The target is a phosphate ABC transporter substrate-binding protein from Alteromonadales: MIKRIFLATSLALLAHTSSAAVVMIGHPATADQLTKKQAQAIYLAKSKKLPGGMSVTVNELAAGDPIRTEFHDKVTGKSDAQLKSYWSRLVFTGKAAAPSEHSSAVAMKAAVAAKPGAVGYIDEADVDGSVVVLFKP

The starting design is a 68-residue minibinder: SEEEEEEVDPNMTAEEVIASMFRYLYRQYKKGASRERIMKKFDELYDLAMENDDVKTLKALEELKKQL

Predicted complex (target, then binder):
């Protein structure tokens, strides 16, 4: 009986050793939950609206940020160079506005919290009540 | 005009993207866009072509500049 209790405790400790992971975030009034395909479509400007119909505003972390690399590896499959080429083409032809780039999770959360329809991403450890999680890659 | 720009394929290489941007710029030049508008986009595309070592596009841009 005691060995079963210790084994259950050990399994719970293993469950609490979650790695730091990137999450996609939205404005706190957002009720949507996104699929990977929907998150990808937003970050490749193939969709300009959240599923609820609100116009989306895309926010990025700066190129070279490891959280940016993780997010795009999991969501778009694009490197910083590929994203630059892709978005440069859209902006160059007037088909999209360049996403705002932010140098920190604090700046990202502030930008996302300030505007309905804004989306971004941060380390899960940086999530607080100012934003909501839309998608975990 | 009436012809819409081709949608960007997210699987295109940087070279393919840059080539499509040059075609767009050349179209704007032929439609009579101002020198100022052309040169602003020229500079943007030139920098991107330099970053990708796209010698073919750099040469095409230099030839276009001679016509401006």

The site centres on a target helix carrying Lys84, Ser85, Tyr86, Ser88, Arg89, Leu90, Phe92 and Thr93, flanked by Lys78 and Lys95 in loops. Two binder helices surround target Phe92 with Met21, Tyr24, Leu25, Lys41, Glu44 and Leu45, while the binder's N-terminal loop lays Val8 and Pro10 against target Tyr86.

All structures and binding outcomes here are computed predictions, not laboratory measurements. Each round mutates the incumbent, the best design so far.

## Round 1: Leu45→Tyr and Leu48→Arg

In the binder's second helix, Leu45 rests against target Phe92, and Leu48 grazes target Lys84 and Ser88. Against the incumbent, Leu45→Tyr with Leu48→Arg is predicted to make a far poorer binder, so both leucines stay.

No reliable bound arrangement emerges. Tyrosine may crowd target Phe92, or arginine may be repelled by target Lys84, but the two effects cannot be separated.

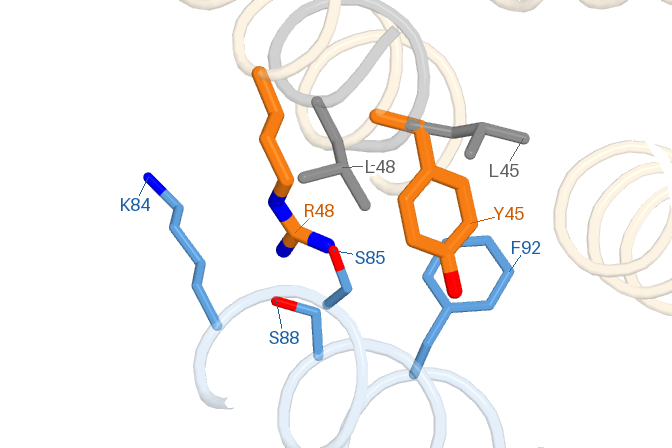
Leu45→Tyr and Leu48→Arg are overlaid on the earlier pose, with old side chains gray, new ones orange, and target Lys84, Ser85, Ser88 and Phe92 blue. Dashes in these pictures mark polar contacts in a single prediction; the discussion ignores those that don't recur across predictions.

## Round 2: Glu6→Asp

Glu6, in the binder's loop, makes only glancing contact with target Arg89 and Lys95. The Glu6→Asp variant is predicted to bind about as well as the incumbent, and is not adopted.

Asp6 gains a backbone hydrogen bond to target Arg89. An exposed hydrogen bond often just replaces one to water, which may be why it adds so little.

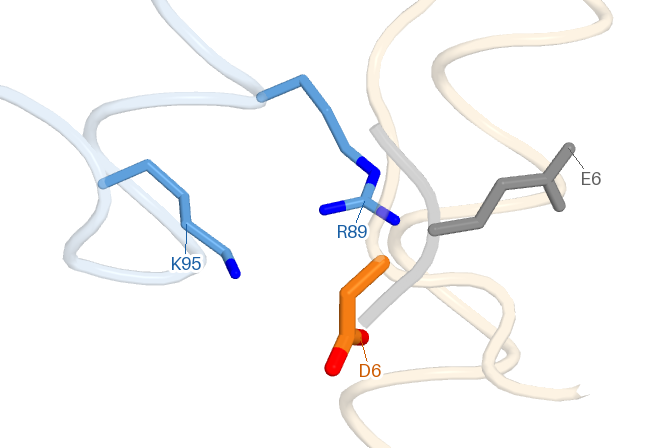
Glu6→Asp is shown with target Arg89 and Lys95.

## Round 3: Asp9→Pro

The binder's loop residue Asp9 brushes target Tyr86. After Asp9→Pro, the binder is expected to lose affinity, and the incumbent stands.

The variant cannot be placed on the target with confidence. Proline restricts the backbone and removes its amide hydrogen, so it may distort the loop that positions binder Val8 and Pro10.

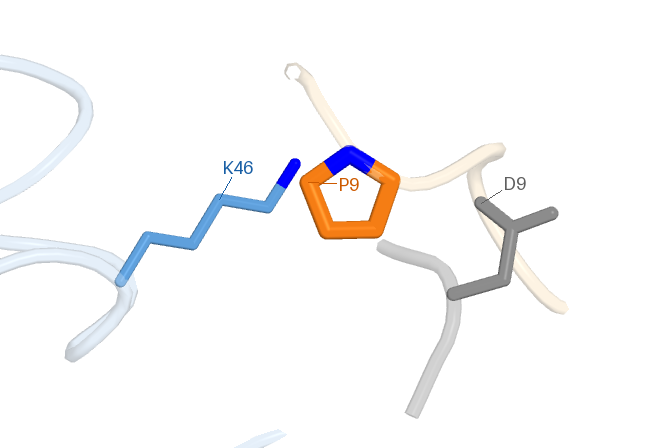
Asp9→Pro is overlaid on the earlier pose, with target Lys46.

## Round 4: Glu5→Asp

Earlier in the binder's loop, Glu5 only just reaches target Lys95. With the incumbent as reference, the computed verdict on Glu5→Asp is better binding, and the mutation is carried forward.

Asp5 lies against target Lys95 and forms salt bridges with both it and Arg89. The charge is unchanged, so the likely gain is geometric: the shorter side chain holds its carboxylate where both basic groups can reach it.

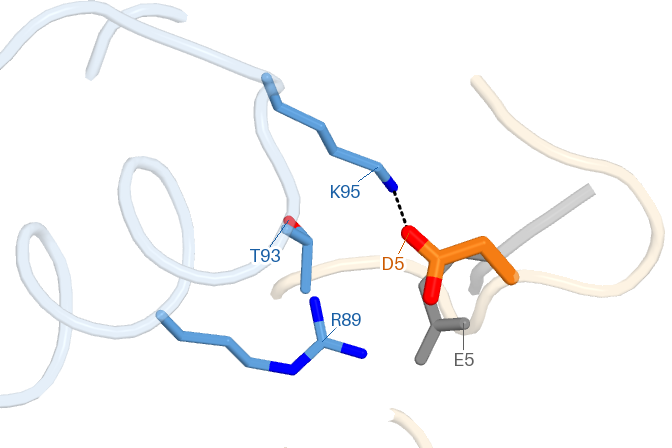
Glu5→Asp is shown with target Arg89, Thr93 and Lys95.

## Round 5: Met21→Trp and Glu51→Asp

Met21, in the binder's first helix, fits against target Ser88, Arg89 and Phe92, while Glu51, in the second, forms a salt bridge with target Lys84. Together, Met21→Trp and Glu51→Asp severely compromise predicted affinity, and neither is kept.

There is no trustworthy complex to inspect. A rigid indole may not fit where flexible methionine does, and aspartate may fall short of the lysine.

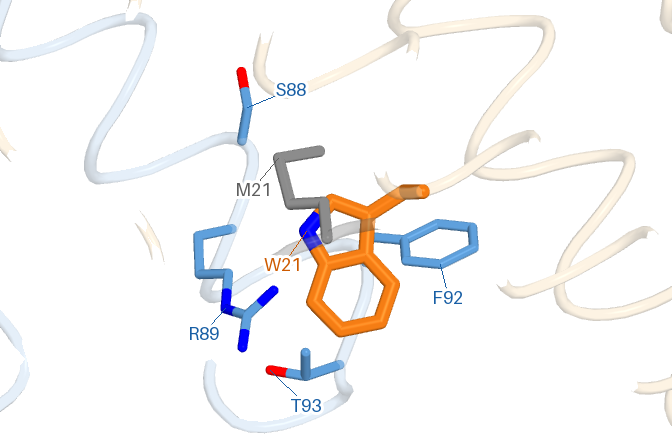
Met21→Trp is shown with target Ser88, Arg89, Phe92 and Thr93.

## Round 6: Met12→Asp

The binder's loop residue Met12 has no consistent contact with the target. It would seem from the prediction that Met12→Asp leaves affinity higher, and the variant becomes the incumbent.

Asp12 forms a salt bridge with target Arg89. The benefit probably comes from turning an idle hydrophobic side chain into a charge partner for this basic surface.

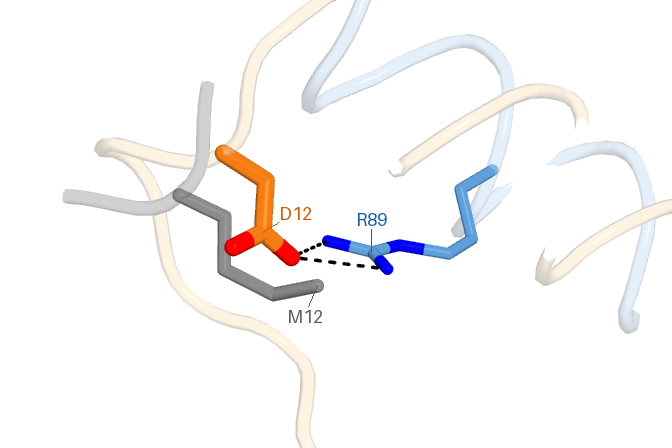
Met12→Asp is shown with target Arg89.

## Round 7: Ala14→Leu

Ala14, in the binder's first helix, lightly touches target Ser85. Against the incumbent, Ala14→Leu is predicted to give a poorer binder, so alanine stays.

Leu14 engages that serine no more closely. Elsewhere, binder Glu44 leaves target Phe92, and binder Glu51 loses its salt bridge to target Lys84, suggesting that the added bulk shifts how the helices sit.

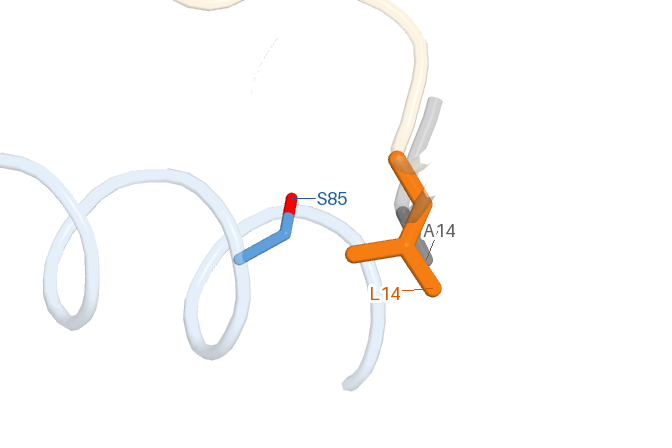
Ala14→Leu is shown with target Ser85.

## Round 8: Asp9→Asn and Leu48→Phe

Binder Asp9 now skims target Tyr86 and Arg89, and binder Leu48 still only grazes target Lys84 and Ser88. The variant with Asp9→Asn and Leu48→Phe is predicted to bind better, and both mutations are carried forward.

Asn9 remains marginal, whereas Phe48 settles against target Lys84, Ser85 and Ser88. A broad ring plausibly covers these small serines and the lysine's aliphatic stem better than leucine does, although neither mutation is tested alone.

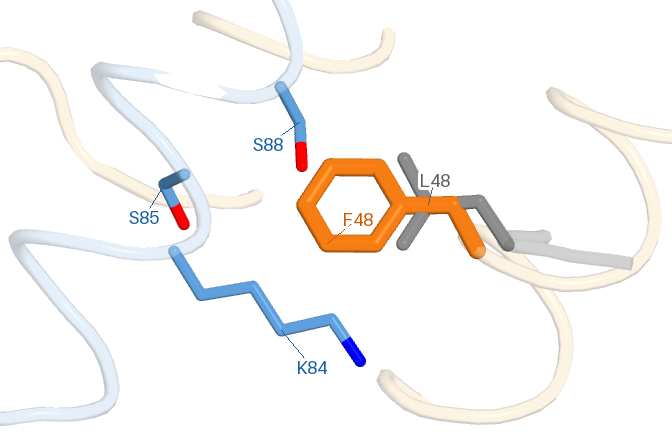
Leu48→Phe is shown with target Lys84, Ser85 and Ser88.

## Round 9: Leu25→Glu and Phe48→Tyr

Leu25, in the binder's first helix, contacts target Phe92, and binder Phe48 covers target Lys84, Ser85 and Ser88. After Leu25→Glu and Phe48→Tyr, the binder is expected to show a large loss in affinity, and the pair is discarded.

No dependable binding mode is found. Glutamate would put a charge into the hydrophobic pocket around target Phe92, and tyrosine's hydroxyl may lack room or a partner. Either could account for the loss.

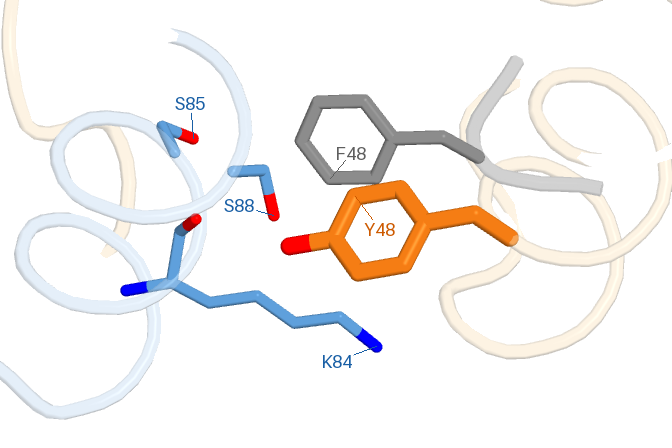
Phe48→Tyr is overlaid on the earlier pose, with target Lys84, Ser85 and Ser88.

## Round 10: Val8→Tyr and Phe48→Ser

Binder Val8 nestles against target Tyr86, Arg89 and Leu90, while binder Phe48 lies over target Lys84, Ser85 and Ser88. Compared with the incumbent, Val8→Tyr plus Phe48→Ser comes out far worse in modelled binding, and neither is retained.

The binder's placement is again uncertain. Tyrosine may be too large for valine's niche, while serine presumably gives up the surface that the phenyl ring covers.

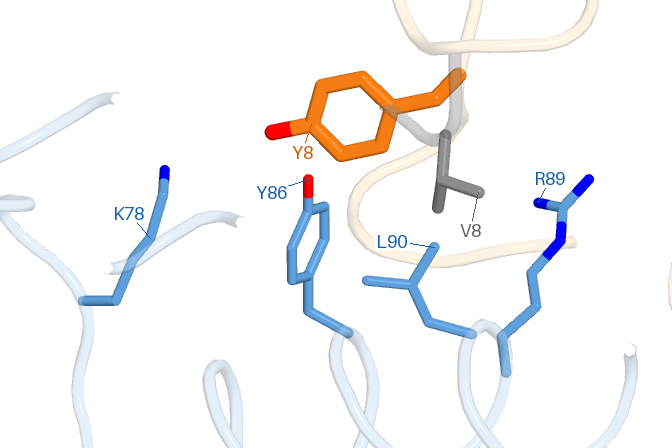
Val8→Tyr is overlaid on the earlier pose, with target Lys78, Tyr86, Arg89 and Leu90.

## Round 11: Glu3→Asp and Pro10→Asn

In the binder's loop, Glu3 brushes target Lys95, and Pro10 rests on target Lys78 and Tyr86. The Glu3→Asp and Pro10→Asn mutations are predicted to spare affinity without improving it, so the incumbent stands.

Asp3 has no lasting target contact, and Asn10 trades proline's packing for a backbone hydrogen bond to target Lys78. Binder Asn11 loses its own hydrogen bond to that lysine, and binder Val8 leaves target Arg89. The contacts do not fully explain why these losses are tolerated.

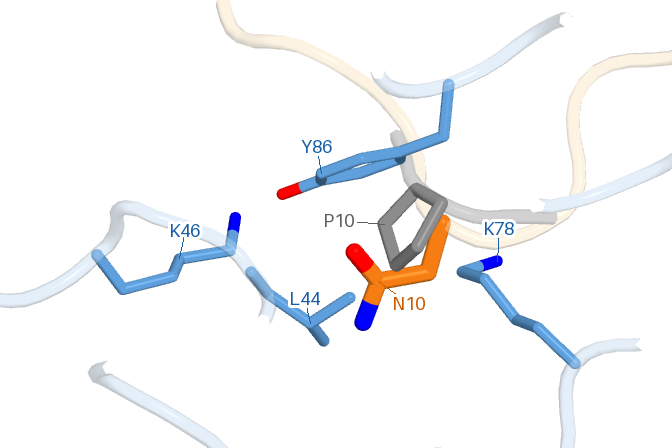
Pro10→Asn is shown with target Leu44, Lys46, Lys78 and Tyr86.

## Round 12: Glu3→Asp and Val8→Ala

Binder Glu3 lies just within reach of target Lys95, and binder Val8 contacts target Tyr86, Arg89 and Leu90. It would seem that Glu3→Asp with Val8→Ala leaves predicted affinity higher, and both enter the incumbent.

Asp3 again finds no steady partner, while Ala8 keeps target Tyr86 and Leu90 but releases Arg89. Contacts alone do not explain the gain. A smaller side chain may let the loop sit more comfortably, but neither mutation is isolated.

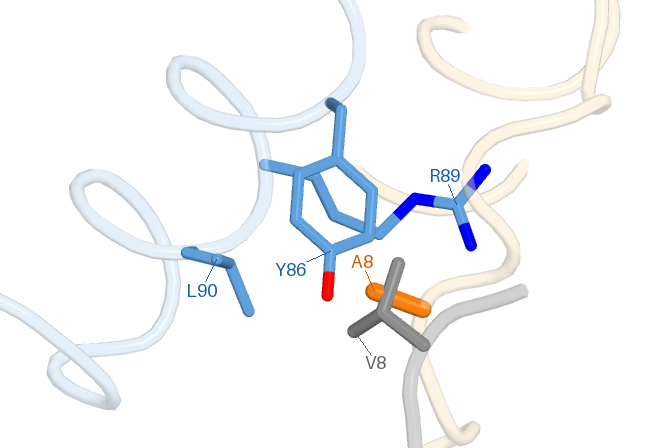
Val8→Ala is shown with target Tyr86, Arg89 and Leu90.

## Round 13: Pro10→Met and Glu51→Asp

Binder Pro10 sits among target Leu44, Lys78 and Tyr86, and binder Glu51 pairs with target Lys84. Against the incumbent, Pro10→Met with Glu51→Asp is predicted to leave a much poorer binder, and both are dropped.

Met10 contacts target Leu44, Lys46 and Lys78, with a backbone hydrogen bond to the last, but no longer covers Tyr86. Binder Ala8 loses target Leu90, and binder Asn11 its bond to target Lys78. Asp51 makes no salt bridge, probably because it is too short. Both the altered loop and the broken charge pair may contribute.

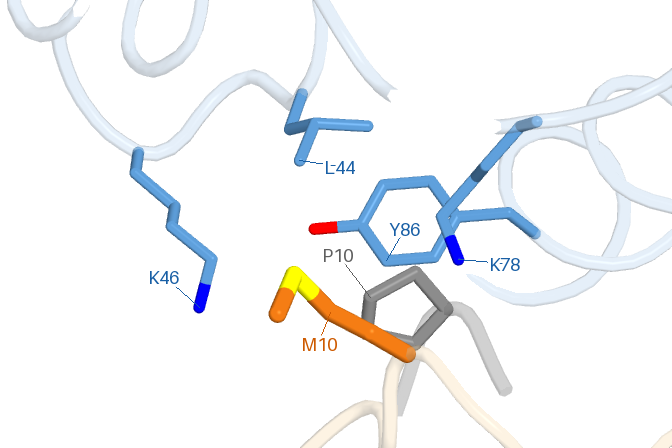
Pro10→Met is shown with target Leu44, Lys46, Lys78 and Tyr86.

## Round 14: Tyr24→Leu

Tyr24, in the binder's first helix, leans on target Phe92 and Thr93. The Tyr24→Leu variant is predicted to bind worse, so tyrosine stays.

Leu24 touches the same residues, but binder Met21 loses target Arg89 and binder Leu25 loses target Phe92. The aromatic ring therefore appears to support its neighbours' packing as well as making its own contacts.

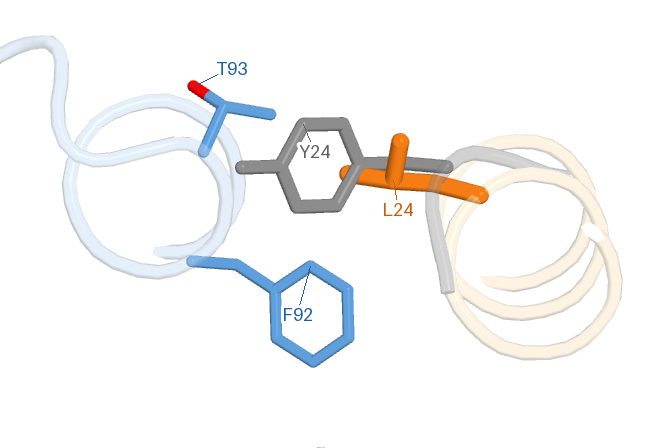
Tyr24→Leu is shown with target Phe92 and Thr93.

## Round 15: Pro10→Ile

The ring of binder Pro10 meets target Leu44, Lys78 and Tyr86. After Pro10→Ile, the binder is expected to show lower affinity than the incumbent, which remains in place.

Ile10 keeps target Lys78 and Tyr86 but misses Leu44. Hydrophobicity alone seems insufficient here, and a branched side chain may suit the loop's shape less well than proline's compact ring.

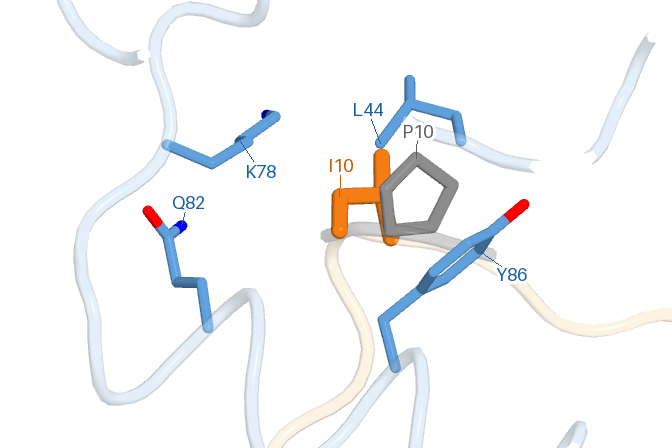
Pro10→Ile is shown with target Leu44, Lys78, Gln82 and Tyr86.

## Round 16: Pro10→Trp and Ala14→Glu

Binder Pro10 still touches target Leu44, Lys78 and Tyr86, and binder Ala14 skims target Ser85. Together, Pro10→Trp and Ala14→Glu sharply compromise predicted affinity and are not kept.

Trp10 retains proline's partners and adds target Gln82 and Leu83, while Glu14 only grazes target Ala81 and Ser85. However, binder Asn11 loses its hydrogen bond to target Lys78, and binder Phe48 slips off target Ser85. Bulk at either position may displace interactions worth more than the new ones.

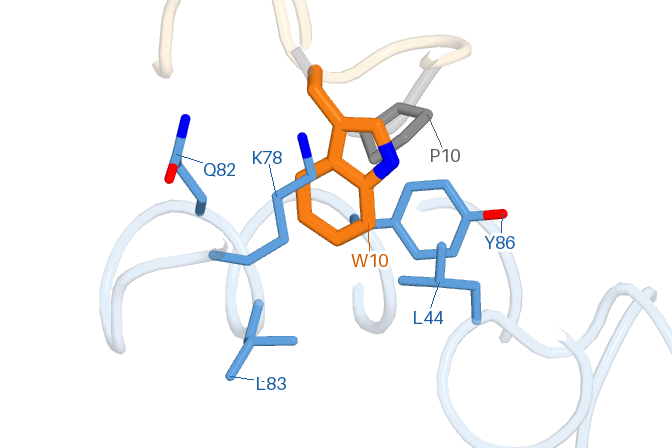
Pro10→Trp is shown with target Leu44, Lys78, Gln82, Leu83 and Tyr86.

## The final design and what the target favors

The best design is the incumbent from round 12, predicted to bind far better than the start, with a confidently modelled interface. It carries Glu3→Asp, Glu5→Asp, Val8→Ala, Asp9→Asn, Met12→Asp and Leu48→Phe.

Its sequence is: SEDEDEEANPNDTAEEVIASMFRYLYRQYKKGASRERIMKKFDELYDFAMENDDVKTLKALEELKKQL

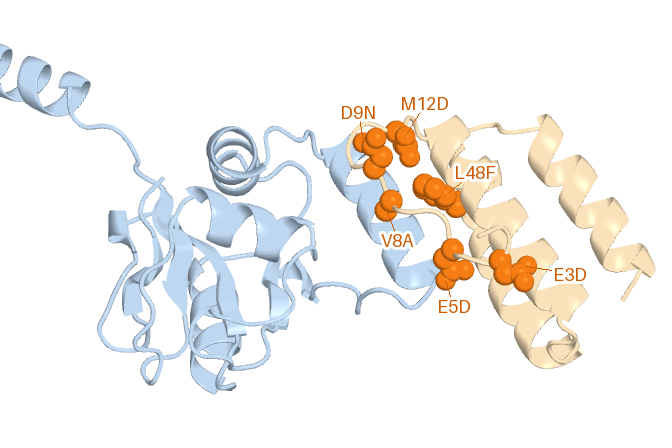
The final complex shows the target in pale blue and the binder in pale orange, with side chains that differ from the start as orange spheres.

The predictions favor a largely hydrophobic pocket around target Phe92, built from binder Met21, an aromatic Tyr24, Leu25 and Leu45 and edged by Glu44 and Lys41, which hydrogen-bonds to that phenylalanine's backbone. Alongside it, binder Val17 rests on target Ser85 and Arg89, and a phenyl ring at binder position 48 covers target Lys84, Ser85 and Ser88.

They also favor acidic binder side chains of suitable reach: Asp5 for target Lys95, Asp12 for target Arg89 and, probably, the longer Glu51 for target Lys84. Near target Tyr86, the binder's loop fares best with compact Ala8 and Pro10, and with Asn11 hydrogen-bonded to target Lys78.

In the binder, the predictions disfavor proline at position 9, isoleucine at 10, and leucine at 14 or 24. On the weaker evidence of paired mutations, they also argue against large side chains at 8 and 10, extra bulk or charge inside the pocket, and polar replacements at 48.